The surface covered by this nanobody lay on a GOLD domain-containing protein from Flavobacteriales, and consisted mostly of β-strands rich in aromatic residues, together with loops bearing charged side chains. All structures and binding effects described here were computed, and none was measured.

Target sequence: MTTLLSCSLDEPDRYNFYVLPVESYTMPSTFKVGASHKIELKYQRPTVCYNYGGVYYVYGTGADSFTRTIGINANTKVGEVCTEELPPLSDASFNFVPQETGNYKFKFYKGKGPDPDDATKEIDIFEEVAVVVTQ

Starting nanobody: EVQLQESGGGLVQAGGSLRLSCAASGSISGVFPMGWYRQAPGKQREVVAVIFSDGNTFYVDSVKGRFTISRDNAKNTVYLQMNSLKPEDTAVYYCNVRPGPSSSPEEWGKGTLVTVSS

Predicted complex (target, then binder):
């Protein structure tokens, strides 16, 4: 018991929370209002200790109501010892069910990078893809 | 620029309940993930619960089944219903919003103190 008192058995587990980049995506060729469209994703876990937490999926309001931002929710347990070996790419997916026709924009998160307007700052980098939804 | 205001903290007996609220104001152009964190004296701030834009949730194991996170998008408000409170739940509770995937947690409230007496 005494050696376990210095371990997580005596304290609640703590977690770090991340949004991982989308490595690649696969989409249907056409999008129809009211229909369900499966979007498939590949992502890279930095280690096998990153736990999948679902697709990060943020939709806008007002002027941004046709924008969808996509990433991968993940968490790690604080204090877990993990190998640095890179696991294979992992799969995720979500369904897109648009309620209006129009020109949608998917923003796939690609990780952090320098701000093009201020090299001293880092910002989130996105790959933007137009998605046209018809009747 | 987003401002966050927590409320609902207080003193409660073990086994009791509290409901925390966090109202977001300022320029909000989407439905972003929001969460509750807590910090006990001498401890690091830890995640308690997160609610994502699609309504999915995450809970730390120590609160599963006792705490429920929810949101009201019309009011830009996130809630934490805390039931079956224990003395180890005593902490300052903070809410946050994540306007981007790796956004800094600088979008934090000032916190609300929850004290659970035995």
């Amino acid at each position: 018991m005494t050696t376990l008192l210095s371990c997580s058995l005596d304290e609640p587990d703590r977690y770090n929370f991340y949004v991982l980049p989308v490595e690649s995506y696969t989409m249907p060729s056409t999008f129809k209002v009211g229909a369900s469209h499966k979007i498939e994703l590949k992502y890279q876990r930095p280690t096998v200790c990153y736990n999948y937490g679902g697709v990060y999926y943020v939709y806008g309001t007002g002027a941004d109501s046709f924008t969808r931002t996509i990433g991968i929710n993940a968490n790690t347990k604080v204090g877990e010892v993990c190998t640095e070996e890179l696991p294979p790419l992992s799969d995720a997916s979500f369904n897109f069910v648009p309620q209006e026709t129009g020109n949608y924009k998917f923003k796939f998160y690609k990780g952090k990078g320098p701000d093009p307007d201020d090299a001293t700052k880092e910002i989130d980098i996105f790959e933007e893809v137009a998605v046209v939804v018809t009747q | 620029e987003v401002q966050l205001q927590e409320s609902g903290g207080g003193l409660v007996q073990a086994g009791g309940s509290l409901r925390l609220s966090c109202a977001a104001s300022g320029s909000i152009s989407g439905v972003f993930p929001m969460g509750w964190y807590r910090q006990a004296p001498g401890k690091q701030r830890e995640v308690v619960a997160v609610i994502f834009s699609d309504g999915n949730t995450f809970y730390v194991d120590s609160v599963k089944g006792r705490f429920t996170i929810s949101r009201d998008n019309a009011k830009n408000t996130v809630y934490l219903q805390m039931n079956s409170l224990k003395p180890e739940d005593t902490a300052v509770y903070y809410c946050n919003v994540r306007p981007g995937p790796s956004s800094s947690p600088e979008e934090w409230g000032k916190g609300t103190l929850v004290t659970v007496s035995s």

Residues were numbered sequentially along each chain, without an antibody numbering scheme. Each variant was made from, and compared with, the best design so far, called the parent.

The CDR1 mutation G30L was predicted to destabilize the complex greatly. The glycine had only grazed target Y59, G60 and T61, and with leucine no reliable binding pose emerged. The loop may have needed glycine's flexibility or small size.

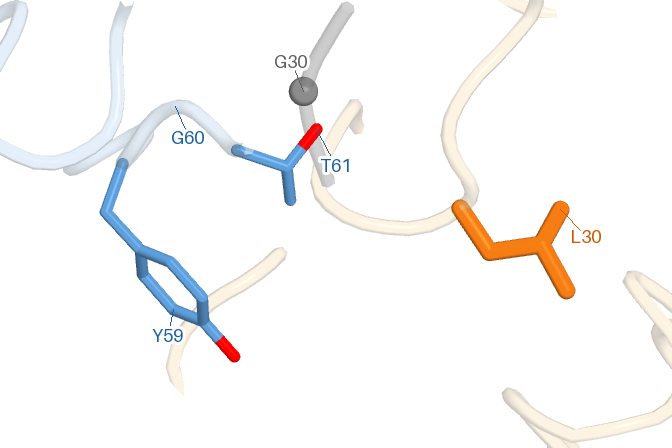
G30L laid onto the parent's pose near target Y59, G60 and T61, with the old side chain gray, the new one orange and target residues blue. Dashes in these pictures mark polar contacts in a single prediction; a bond that most other predictions lack is treated as absent in the text.

One would expect the CDR3 variant G100I to bind much more weakly than the parent. This glycine had made only faint contact with target Y56 and D124, yet isoleucine left the pose uncertain. A β-branched side chain probably restricted the loop's shape.

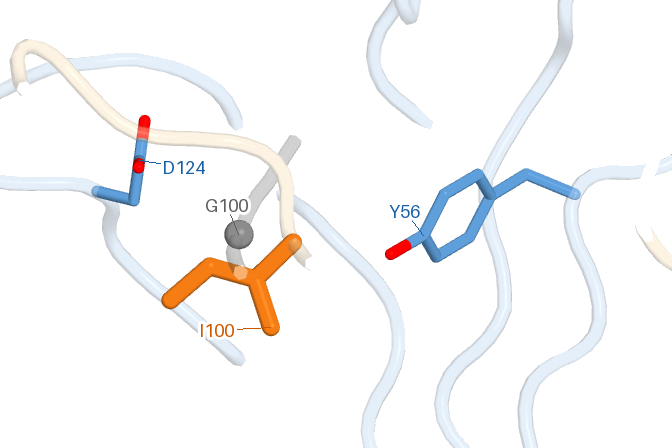
G100I with target Y56 and D124.

V31S, in CDR1, performed far better than the parent in the predictions. Valine had packed on target Y59 and formed a backbone-to-backbone hydrogen bond with it. Serine lay against both V58 and Y59 and hydrogen-bonded to the Y59 backbone, as binder S29 now did too. A small hydroxyl side chain seemed to suit this exposed stretch of strand, and V31S became the parent.

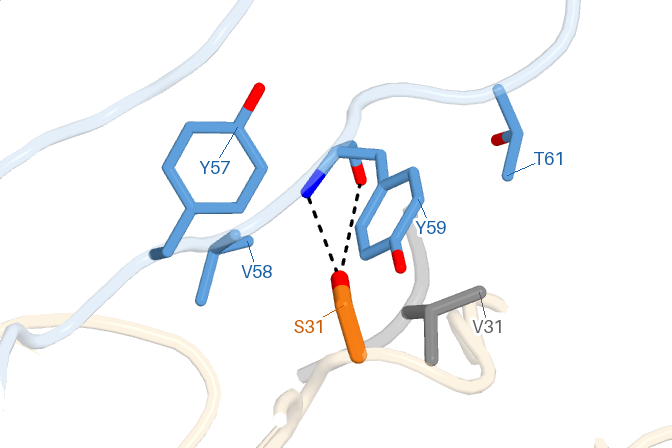
V31S with target Y57, V58, Y59 and T61.

G30S was computed to destabilize the complex. Neither glycine nor serine held a steady contact with the target here, so the contacts did not explain the loss.

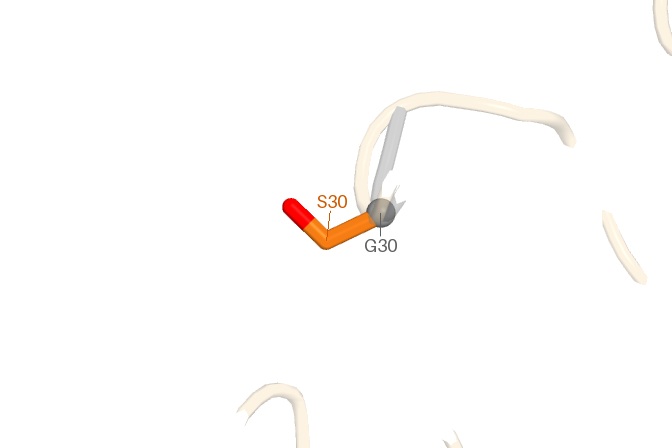
G30S, with no target residue close enough to be drawn.

The combination of S31T in CDR1, F58Q in CDR2, and S102T and S103N in CDR3 was expected to bind much more weakly. No dependable pose was found. In the parent, binder S31 had engaged target V58 and Y59, binder F58 had packed on Y15 and F17, and both CDR3 serines had hydrogen-bonded to D124. With three regions changed together, no single mutation could be blamed.

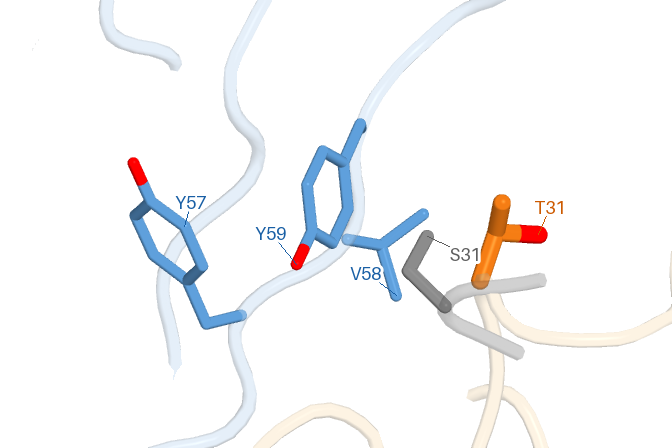
S31T laid onto the parent's pose, with target Y57, V58 and Y59.

P33S, in CDR1, fared far worse than the parent in the modelling. Proline had rested on target Y56, whereas the serine variant had no trustworthy pose. Proline offers a nonpolar ring and a constrained backbone, and either may have mattered.

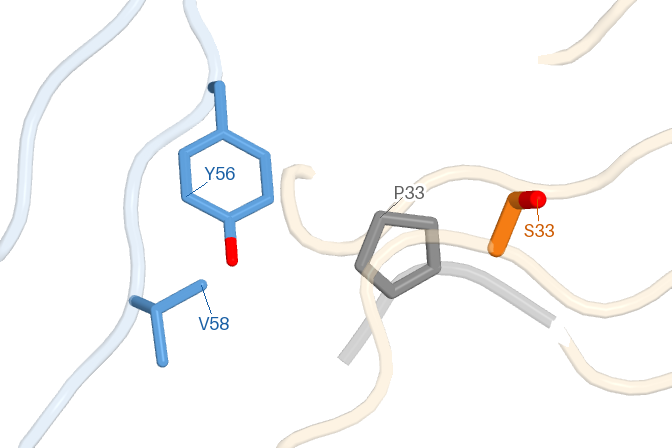
P33S with target Y56 and V58.

Together, S29G, P33Y, S53L and P101M were predicted to destabilize the complex severely. Glycine lost the hydrogen bond from binder position 29 to the target Y59 backbone, and tyrosine packed on F17 where proline had met Y56. In CDR2, leucine traded a hydrogen bond to the target Y57 backbone for packing on V58. Methionine kept proline's contacts with target V19, Y109 and F126 but exchanged D124 for Y56. Binder S31, though unchanged, lost its hold on V58 and Y59, suggesting that the new packing came at CDR1's expense.

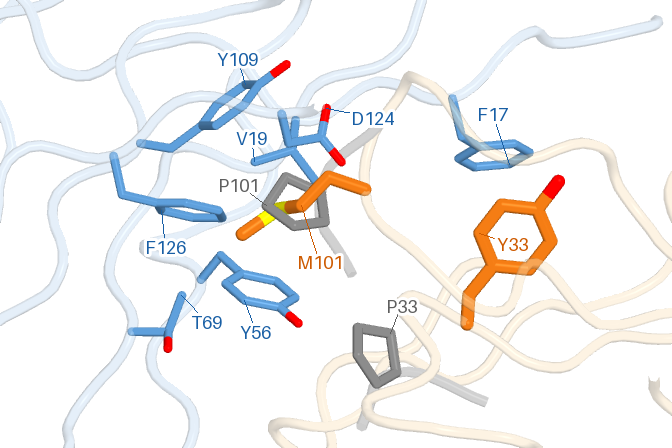
P101M and P33Y with target F17, V19, Y56, T69, Y109, D124 and F126.

One would expect the variant with S29E, S53Q, P99A and S103D to bind far less tightly. Glutamate lost the hydrogen bond to the target Y59 backbone. Glutamine kept the bond to the Y57 backbone and added packing on Y57 and Y59, while alanine, like proline, only brushed Y56. Aspartate gave up serine's hydrogen bonds to target D124, plausibly through charge repulsion. Binder S31 again lost its V58 contact and its hydrogen bond, but the individual costs could not be separated.

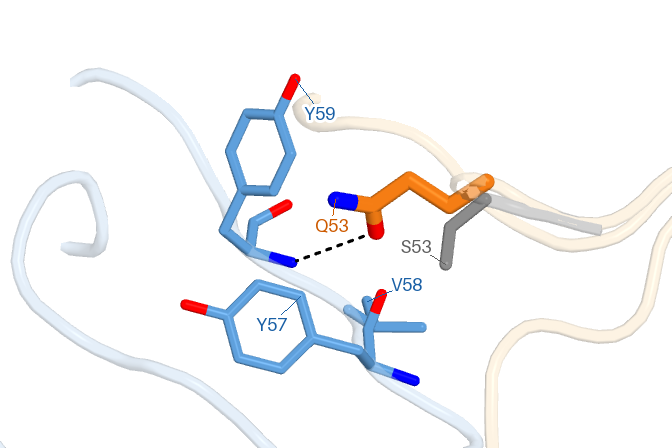
S53Q with target Y57, V58 and Y59.

P105D, in CDR3, was predicted to perform better than the parent. Proline had made no lasting contact, and aspartate sat near the like-charged target D124, which could hardly explain a gain. Elsewhere, binder E46 now packed on target R14, binder V60 met Y15, and binder G100 formed a backbone hydrogen bond to Y56, although binder S102 lost its own to D124. Removing proline may have let the loop settle differently. P105D was carried forward.

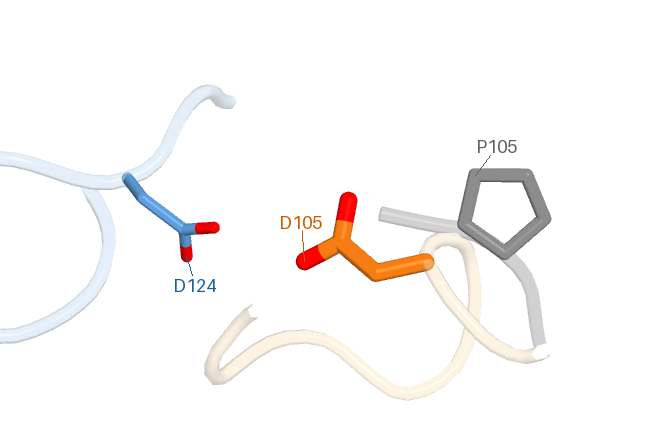
P105D with target D124.

The CDR2 mutation F52N destabilized the modelled complex. Phenylalanine had packed on target F17 and N73, whereas asparagine made only a hydrogen bond to the backbone of target G53. That bond apparently did not repay the loss of aromatic packing.

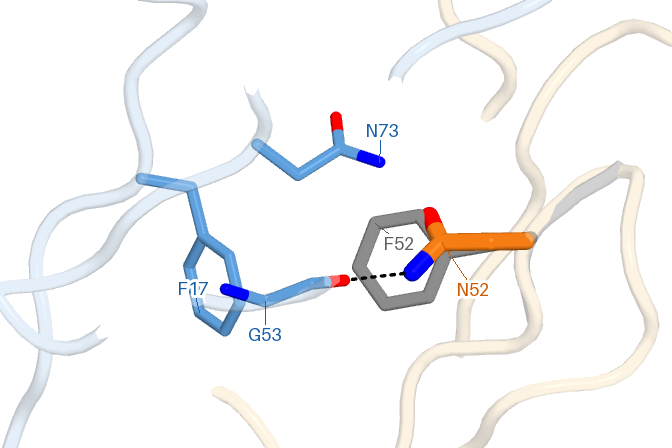
F52N with target F17, G53 and N73.

S53T was expected to bind much more weakly than the parent. Threonine preserved the hydrogen bond to the target Y57 backbone and added packing on Y57 and Y59. However, binder S29 and S31 both lost their hydrogen bonds to Y59, and S31 left V58. S31 had also suffered in the variants with leucine or glutamine here, suggesting that extra bulk displaced CDR1.

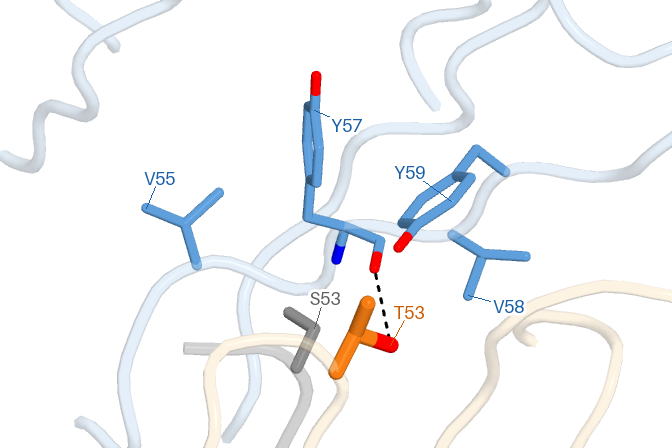
S53T with target V55, Y57, V58 and Y59.

S53G performed about on par with the parent in the predictions, and the parent was retained. Glycine gave up the hydrogen bond to the target Y57 backbone and made no steady contact. Small size therefore seemed more important here than the hydroxyl.

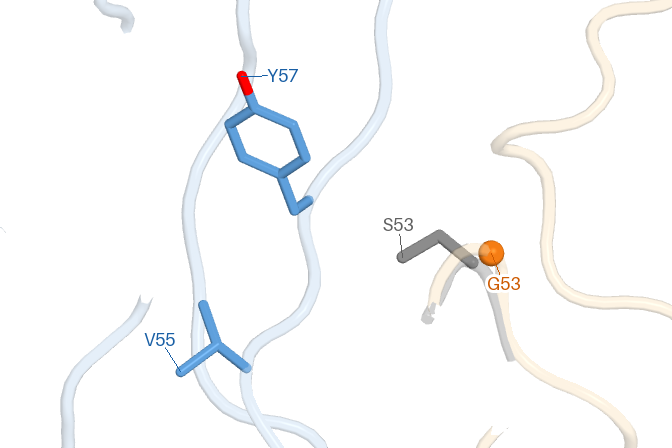
S53G with target V55 and Y57.

F58V was computed to destabilize the complex greatly. Binder F58 had packed on target Y15 and F17, but with valine the nanobody took a different pose, in which this position touched target P114. Valine was probably too short to replace the ring as an anchor.

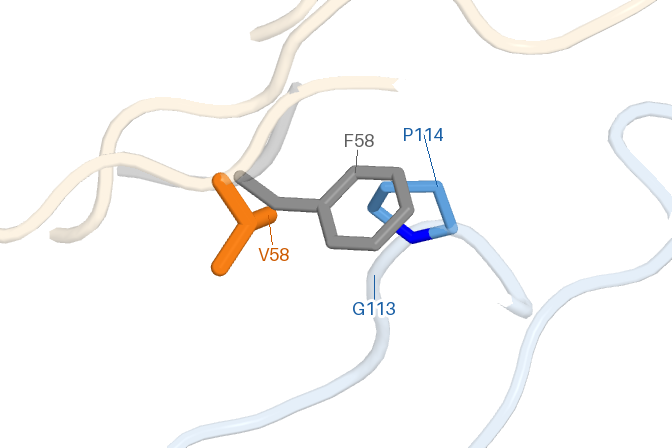
F58V with target G113 and P114, the parent laid onto the new pose.

One would expect S31Y to bind far more weakly than the parent. Tyrosine still touched target Y59 but lost serine's hydrogen bond and its contact with V58, and binder E46 came away from target R14. Like the original valine, it seemed a poorer fit than a small polar residue.

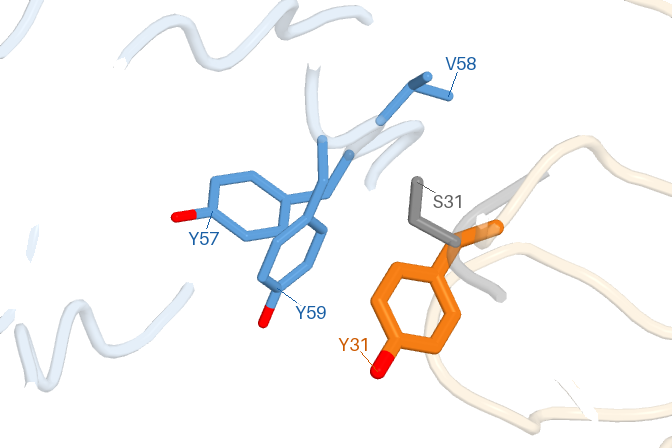
S31Y with target Y57, V58 and Y59.

F52L did worse than the parent in the modelling. Leucine kept the contact with target N73 but no longer reached F17. Since asparagine had also lost F17, the aromatic ring appeared to supply something that hydrophobicity alone did not.

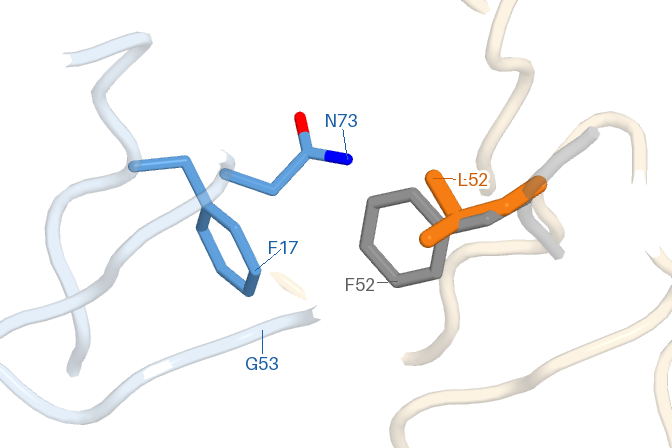
F52L with target F17, G53 and N73.

The combination of V50Y, P101K, S102A and D105G was predicted to destabilize the complex severely. No convincing pose remained. In the parent, binder V50 in CDR2 had packed on target F17, P101 on V19, Y109 and F126, and S102 had hydrogen-bonded to K112, while D105 lay near D124. Crowding by tyrosine or a lysine charge in a nonpolar patch could have contributed, but neither was tested alone.

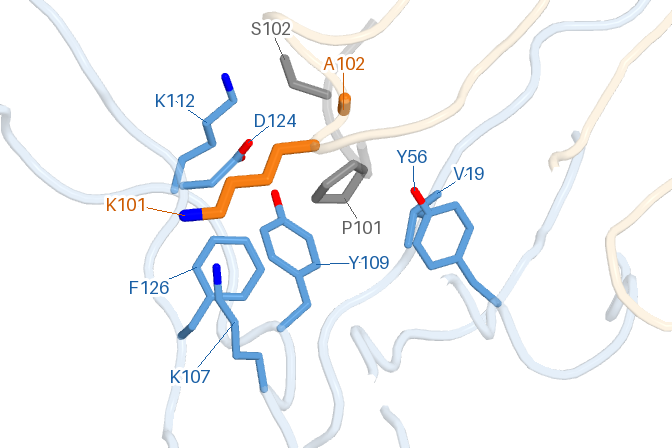
P101K and S102A laid onto the parent's pose, with target V19, Y56, K107, Y109, K112, D124 and F126.

The variant with G30S, F32M, S53G and E106Q was expected to bind more tightly than the parent. Methionine in CDR1 packed on target V58 as phenylalanine had, and glycine again dropped the hydrogen bond to Y57. Binder positions 30 and 106 made no steady contact before or after. The gains appeared elsewhere: binder K43 formed a salt bridge with target E11, and binder R98 packed on V19 and made a backbone hydrogen bond to Y56. No one mutation could take the credit, and in earlier parents G30S alone had been unfavorable and S53G neutral. All four were kept.

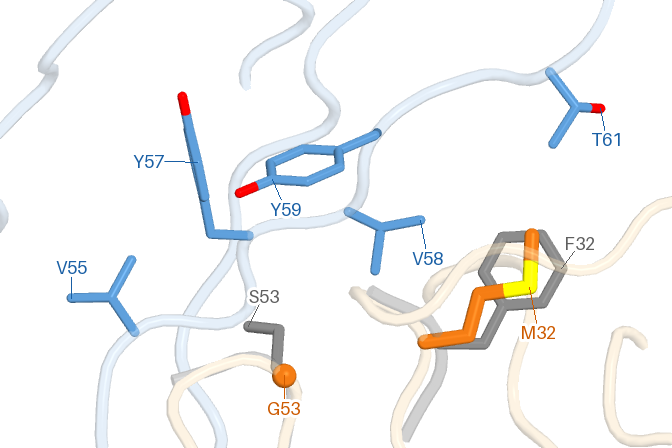
F32M and S53G with target V55, Y57, V58, Y59 and T61.

This variant was the best overall. It carried G30S, V31S, F32M, S53G, P105D and E106Q, had a confidently modelled interface, and was predicted to bind far better than the starting nanobody.

Final sequence: EVQLQESGGGLVQAGGSLRLSCAASGSISSSMPMGWYRQAPGKQREVVAVIFGDGNTFYVDSVKGRFTISRDNAKNTVYLQMNSLKPEDTAVYYCNVRPGPSSSDQEWGKGTLVTVSS

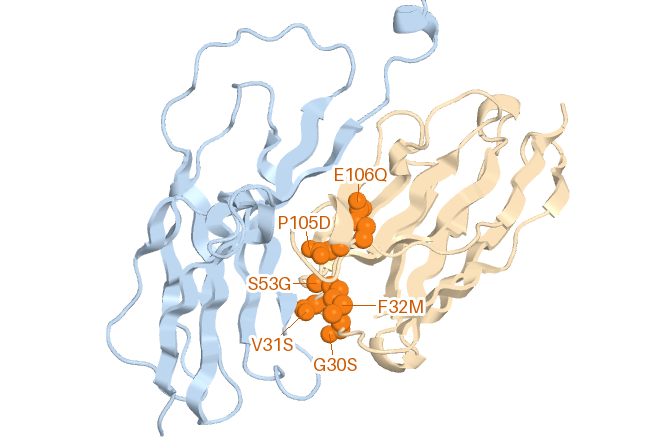
The whole final complex, with the target pale blue, the binder pale orange and side chains that differ from the start as orange spheres.

Taken together, the predictions favored small polar side chains facing the target strand from Y56 to Y59. Serine was preferred at binder position 31 and shared the Y59 backbone with binder S29, while binder P33 rested on Y56 and position 32 covered V58 with phenylalanine or methionine. Binder position 53 was best kept to serine or glycine.

The target's aromatic patch at Y15 and F17 favored phenylalanine at binder positions 52 and 58, supported by binder V47 and V50. In CDR3, binder residues 98 to 100 made backbone hydrogen bonds to target Y56, P101 covered V19, Y109 and F126, and S102 hydrogen-bonded to K112. Aspartate was preferred to proline at binder position 105, probably for indirect reasons. Framework residues added contacts with target E11, D13 and R14.

The predictions argued against bulky residues at binder positions 30, 31, 53 and 100, against serine in place of P33, and against removing either CDR2 phenylalanine. Added packing was no benefit in variants that lost the CDR1 hydrogen bonds to target Y59.